# Side chains at the interface of a minibinder and a SecDF head-domain protein

The target is a SecDF P1 head subdomain domain-containing protein from Lysobacter capsici, and the binder is a 66-residue minibinder.

Target sequence: MRAIEASGARGRVHRLACKVLLPTLIGLLLTSTGCQLMTGGDATALIPPNPDLNFRILHTEPCTGCREFHEPGNPMTFYGLPRRVIRAEDIVGLRRYEQHGEEGIVLRFVPAADAKIRNLSQGNIGKQMAVMIGDEPVRISTIQSAFSGAMVITGYTLPQREALFQRMTSAAAKDAKSAAAE

Starting binder sequence: QRNIIRAPTPDSKDPKELIRDLGILLVMVFPEATDEDLKAFDEYLDGLSFEEMKEVFRELEREFEQ

This is the structural model for those sequences.
């Protein structure tokens, strides 16, 4: 049966990864309490990005060829060129994160994008990055540190995180297309 | 700096921040980790020294990079 084979094989691979870590401090903890409880574990818990998801670097001063960007509820104006520094094809997927009073989104990037994203983030610490769906800015965040391979976006309330996550995944794109058809 | 984009780091001087960042790194390595798994990981970390937690971070970081 397809469900049994898929669940068993992928579950065994993930549980093997936990057991491979048994000689380490992480493996001991996961064996005693956690690995048995990961019963619904698929090979990926990441949700694919909205195909129109992209990111752009913003500035606080006007610039030639820049457009104005606003975040709802934020009176500050930002300015950005149309260059999409991170695109949906750079992203494996997204996952929610909720712990230690933090409502966040974790994004994982494809390995081929590692050098680009490392250089991008290192060169722009302290600058803002717009989370875009197509040409629509959805949220603006500050690059606090360099990253590659993955990043975390935090600082939201739960409703804000949920709205953002839906827009960044394929459900938000379907809603936007439906509205445009009307 | 309300809304931020960052990576987890072992370099924080506050143990609470290191524990938070270890949890983020854990879900980067194991995206299927549940809230119960994260709670168990927090309990495990609670028994470690600050330097031991940094070593766990480096181990997870190695796993993520593979």
């Amino acid at each position: 049966m397809r469900a049994i084979e898929a669940s068993g094989a992928r579950g065994r691979v993930h549980r093997l990864a936990c057991k491979v870590l048994l000689p380490t401090l992480i493996g001991l903890l996961l064996t005693s309490t956690g690995c048995q409880l990961m019963t619904g574990g698929d090979a990926t818990a990441l949700i694919p990005p909205n195909p129109d998801l992209n990111f752009r670097i913003l500035h606080t001063e006007p610039c030639t060829g820049c457009r104005e960007f606003h975040e709802p509820g934020n009176p500050m104006t930002f300015y950005g060129l149309p260059r999409r520094v991170i695109r949906a094809e750079d992203i494996v997927g997204l996952r929610r994160y909720e712990q230690h009073g933090e409502e966040g989104i974790v994004l994982r990037f494809v390995p081929a994008a590692d050098a680009k994203i490392r250089n991008l983030s290192q060169g722009n610490i302290g600058k803002q990055m717009a989370v875009m769906i197509g040409d629509e800015p959805v949220r603006i965040s500050t690059i606090q540190s360099a990253f590659s391979g993955a990043m975390v976006i935090t600082g939201y309330t739960l409703p804000q995180r949920e709205a953002l996550f839906q827009r960044m995944t394929s459900a938000a794109a379907k809603d936007a297309k439906s509205a445009a058809a009307e | 700096q309300r809304n931020i984009i960052r990576a987890p780091t072992p370099d924080s001087k506050d143990p609470k921040e290191l524990i938070r960042d270890l949890g983020i790194l854990l879900v980067m390595v194991f995206p299927e980790a549940t809230d119960e798994d994260l709670k168990a990981f927090d309990e495990y970390l609670d028994g470690l020294s600050f330097e031991e937690m940094k070593e766990v971070f480096r181990e997870l970081e190695r796993e993520f990079e593979q």

In the starting model, binder residues 3–7 lie between the target segments around T142 and V152, pairing with both through backbone hydrogen bonds. The binder's first helix rests against target Y97, and the following loop meets target R95. All structures and outcomes are computed predictions, without experimental confirmation. Each variant is built on the best design so far, called the template, and compared with it.

## The helices and their connecting loop

Basically, I19->L + D37->A pushes predicted binding sharply downward. In the template, I19 in the first helix grazes target H100, and D37 in the second lies against target M38. The variant cannot be placed reliably, and neither substitution can be blamed alone.

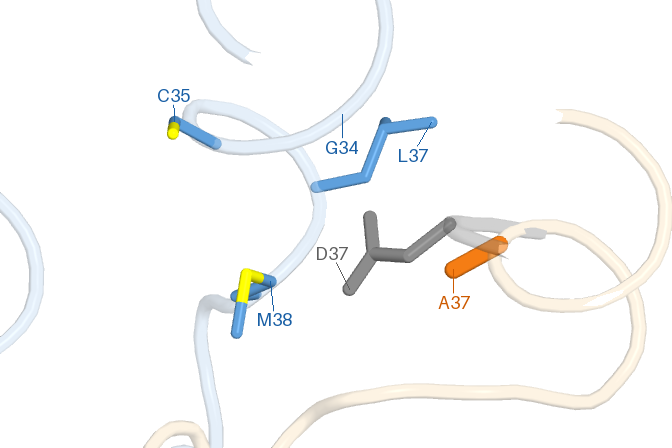
D37->A near target L37 and M38, overlaid on the template pose, with the old side chain gray, the new one orange and target residues blue. Throughout, dashed lines are the polar contacts of just the one model drawn; only those that persist from model to model count as bonds in the text.

The bottom line on A33->V is improved predicted binding, and this variant becomes the template. Either loop residue hydrogen-bonds to target R95 through its backbone, while binder L38 and V56 lose contacts in the variant, so the contacts leave the gain unexplained.

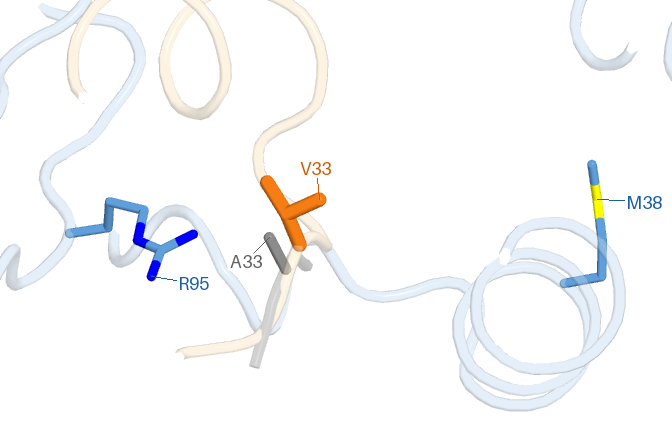
A33->V beside target M38 and R95.

## The N-terminal strand and the second helix

I4->V is expected to weaken the complex greatly. Binder I4 sits against target Q144 and pairs with the backbone of target T154. Valine is only one carbon smaller and generally suits strands, so the loss of a dependable pose has no obvious cause.

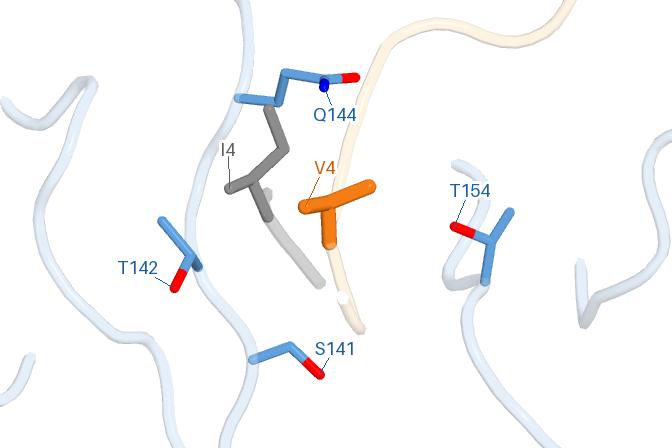
I4->V beside target Q144 and T154.

Against the template, N3->P + I4->V + V33->A is predicted to bind tighter, and all three substitutions are carried forward. Like the asparagine, P3 rests on target S141 and Y156 and pairs with target T142, while V4 and A33 keep their predecessors' contacts. Proline may stiffen the entry to the strand, although its contribution is not isolated. The effect of valine at position 4 evidently depends on the surrounding sequence.

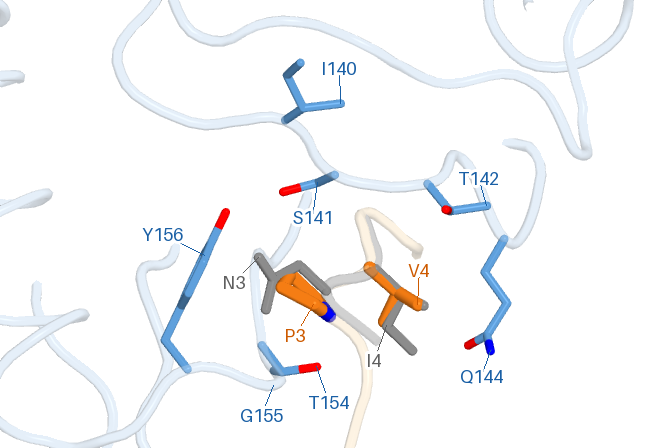
N3->P + I4->V among target S141, T142, Q144, T154 and Y156.

The D37->N variant shows greatly reduced binding in the model. D37 has no persistent target contact in this template, yet replacing its carboxylate with a neutral amide leaves the binder's placement uncertain. The contacts offer no explanation.

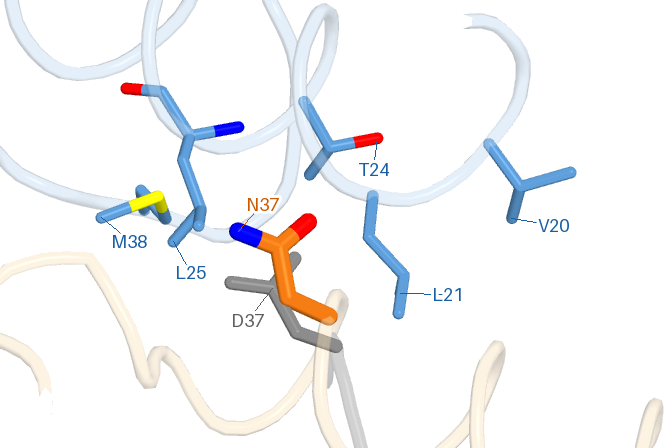
D37->N overlaid on the template pose, near target L21, L25 and M38.

P3->D + V4->S + V56->A drives predicted binding far downward. At the strand, D3 gains a salt bridge to target R139 but leaves target Y156, and S4 adds a hydrogen bond to target T154. In the third helix, A56 brushes target V20, where valine had no steady partner. The pose shifts, costing binder R6 its packing on target V152 and binder M28 its packing on target V106 and M151. The new polar bonds plausibly fail to repay that loss.

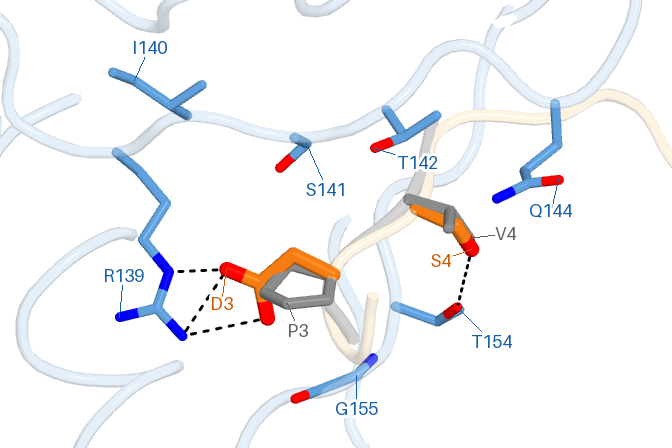
P3->D + V4->S beside target R139, S141, Q144 and T154.

For R6->Y, the result is poorer predicted binding. Tyrosine preserves the strand's backbone pairing with target V152 but trades packing on target Q144 for T154. The binder shifts, its R20 loses a backbone hydrogen bond to target Y97, and its M28 leaves target V106 and M151. A flexible, positive side chain may better suit this spot near target E102.

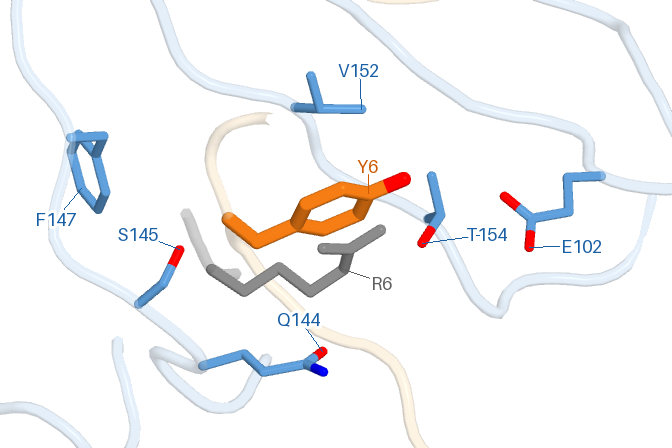
R6->Y among target E102, Q144, V152 and T154.

## The helical faces

D35->I + E59->D is expected to weaken the complex severely. Neither D35 in the second helix nor E59 in the third holds a steady target contact in the template, and the variant has no reliable pose. An effect on the binder's fold is conceivable, since aspartate favors helices less than glutamate, but the substitutions are not separated.

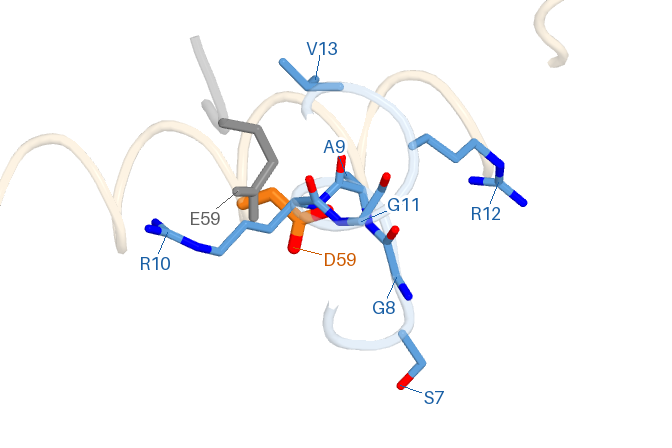
E59->D overlaid on the template pose, near target R10 and R12.

Compared with the template, G23->S binds tighter in the prediction and is retained. Glycine in the first helix scarcely reaches target Y97, whereas serine lies against it and hydrogen-bonds to target H100. Filling this space with a small polar group appears to outweigh what the shifted pose gives up: binder R6 packing on target V152, and the backbone bond from binder R20 to target Y97.

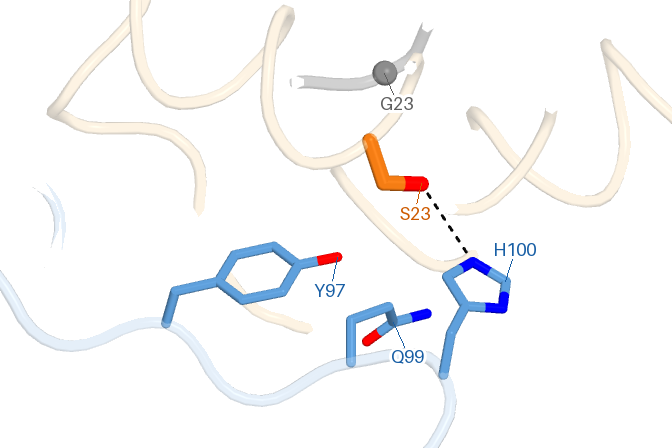
G23->S beside target Y97, Q99 and H100.

The M28->F + A40->R variant shows improved modelled binding and becomes the template. In the first helix, F28 keeps methionine's contacts with target A150, M151 and R108, and adds target V106 and V152 as the pose adjusts. R40 in the second helix, like the alanine, finds no lasting partner. An aromatic ring filling a hydrophobic patch is a plausible explanation, but neither substitution is tested alone.

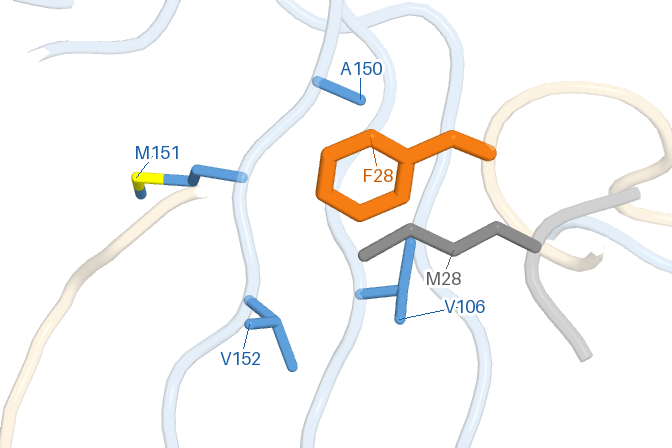
M28->F against target V106, A150, M151 and V152.

Basically, E36->V + D37->Y leaves predicted binding about where it is. In the second helix, position 36 remains without a steady contact, while Y37 gains packing on target M38. Aspartate at 37 is therefore dispensable in this template, despite the earlier losses.

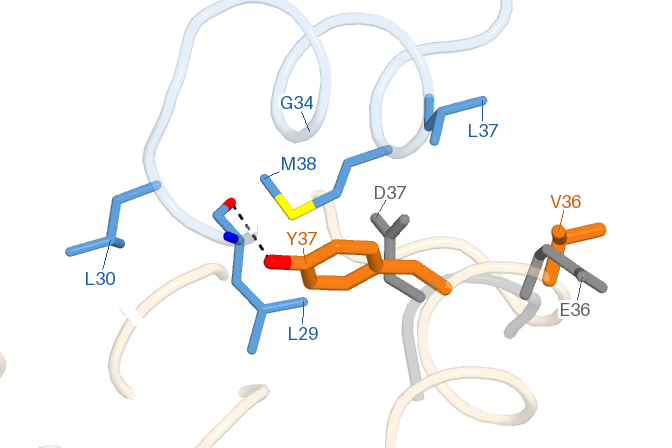
E36->V + D37->Y near target L29, L37 and M38.

With E36->V alone, computed binding is essentially unaffected. Neither side chain engages the target consistently, and a new contact between binder P3 and target G155 brings no evident benefit. The template keeps E36 and D37.

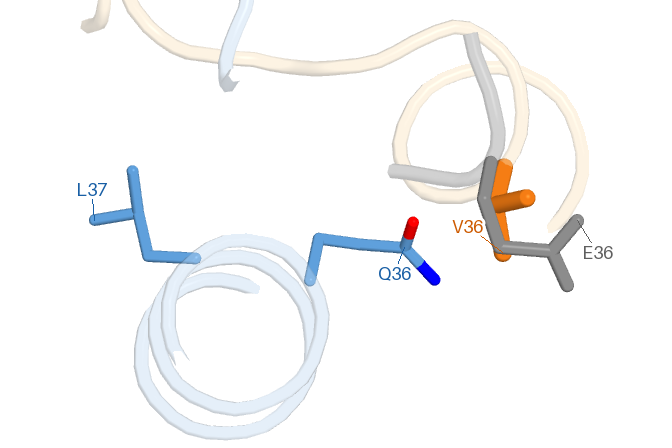
E36->V near target Q36 and L37.

## The loop and helix beside target R95 and Y97

A33->L is expected to leave the strength of the complex about unchanged, and is not retained. The backbone bond to target R95 survives the larger side chain. Binder D35 gains a salt bridge to target R95 and a backbone bond to target Q99, perhaps offset by binder D42 losing its bond to that glutamine.

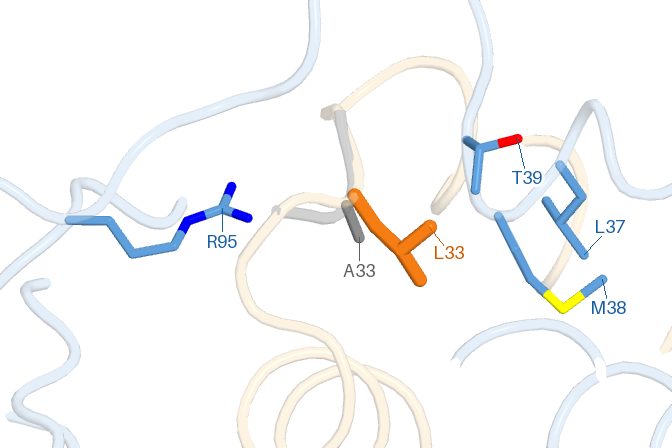
A33->L beside target M38 and R95.

Relative to the template, I24->R + T34->S is predicted to bind far more weakly. I24 in the first helix nestles against target Y97 and V152, whereas loop residue T34 has no stable contact. No trustworthy pose emerges. Placing a charge in a hydrophobic site is the likelier cause, although the pair is not separated.

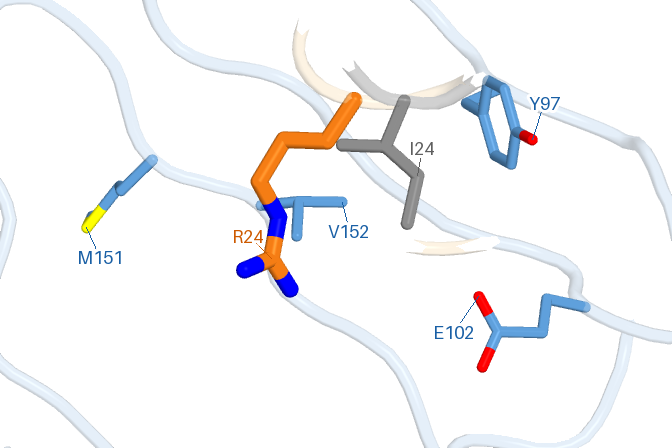
I24->R overlaid on the template pose, among target Y97, E102 and V152.

The I19->R + A33->V variant shows roughly unchanged predicted binding, so the template stands. R19 only skims target H100, as isoleucine does. In a shifted pose, V33 keeps the bond to target R95 and adds packing on target L21 and a backbone bond to target T44. Valine's earlier advantage does not recur in this combination.

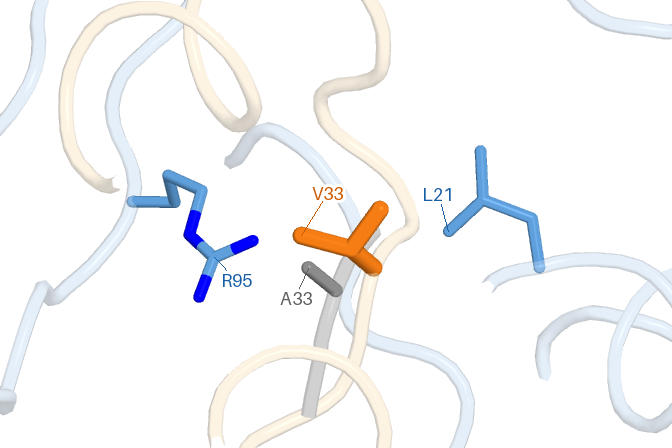
A33->V beside target L21 and R95.

P31->Q + L60->I pushes computed binding steeply downward. In the loop, Q31 still touches target L46 but lacks proline's backbone bond to target R95, and binder D42 loses its bond to target Q99. New packing of third-helix I60 on target L22, and of binder F41 on target L25, does not compensate. Proline may hold the loop in shape, though a cost from I60 cannot be excluded.

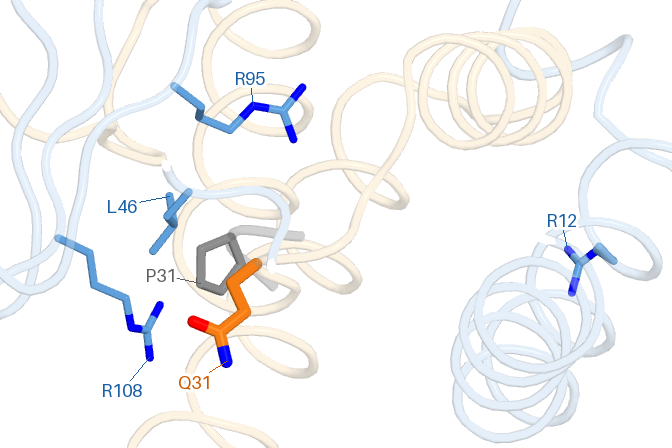
P31->Q among target L46, R95 and R108.

## The interface as a whole

The best design carries N3->P + I4->V + G23->S + M28->F + A40->R. Its interface is confidently modelled, and its predicted binding is far better than that of the start.

Final binder sequence: QRPVIRAPTPDSKDPKELIRDLSILLVFVFPEATDEDLKRFDEYLDGLSFEEMKEVFRELEREFEQ

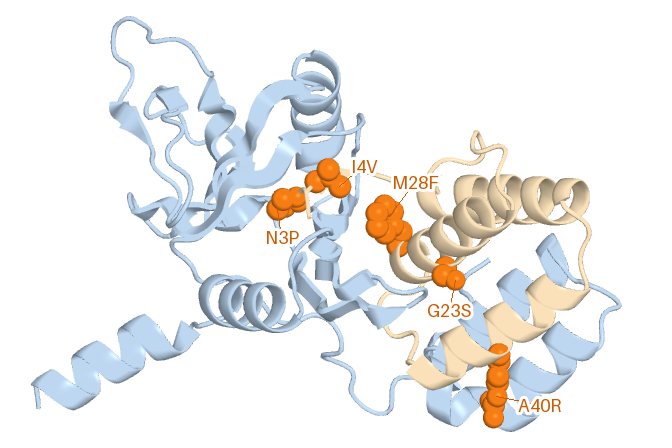
The final complex, with the target pale blue, the binder pale orange and side chains that differ from the start as orange spheres.

The predictions favor a binder strand paired with target T142, Q144, V152 and T154. It carries P3 together with V4, a hydrophobic I5 against target M129, F147, M151 and I153, and a positive R6 that joins binder R20 in salt bridges to target E102. On the first helix, they favor a small serine at 23 and nonpolar I24 and V27 around target Y97, with a large hydrophobic residue at 28, phenylalanine in the best design. Binder P31 and A33 hold target R95 through their backbones, and position 33 also tolerates valine or leucine.

The predictions disfavor tyrosine at binder position 6 and, on the evidence of combined substitutions, aspartate and serine at 3 and 4, arginine at 24 and glutamine at 31. Positions 4 and 37 give mixed results across backgrounds and call for caution, and extra peripheral contacts do not reliably improve predicted binding.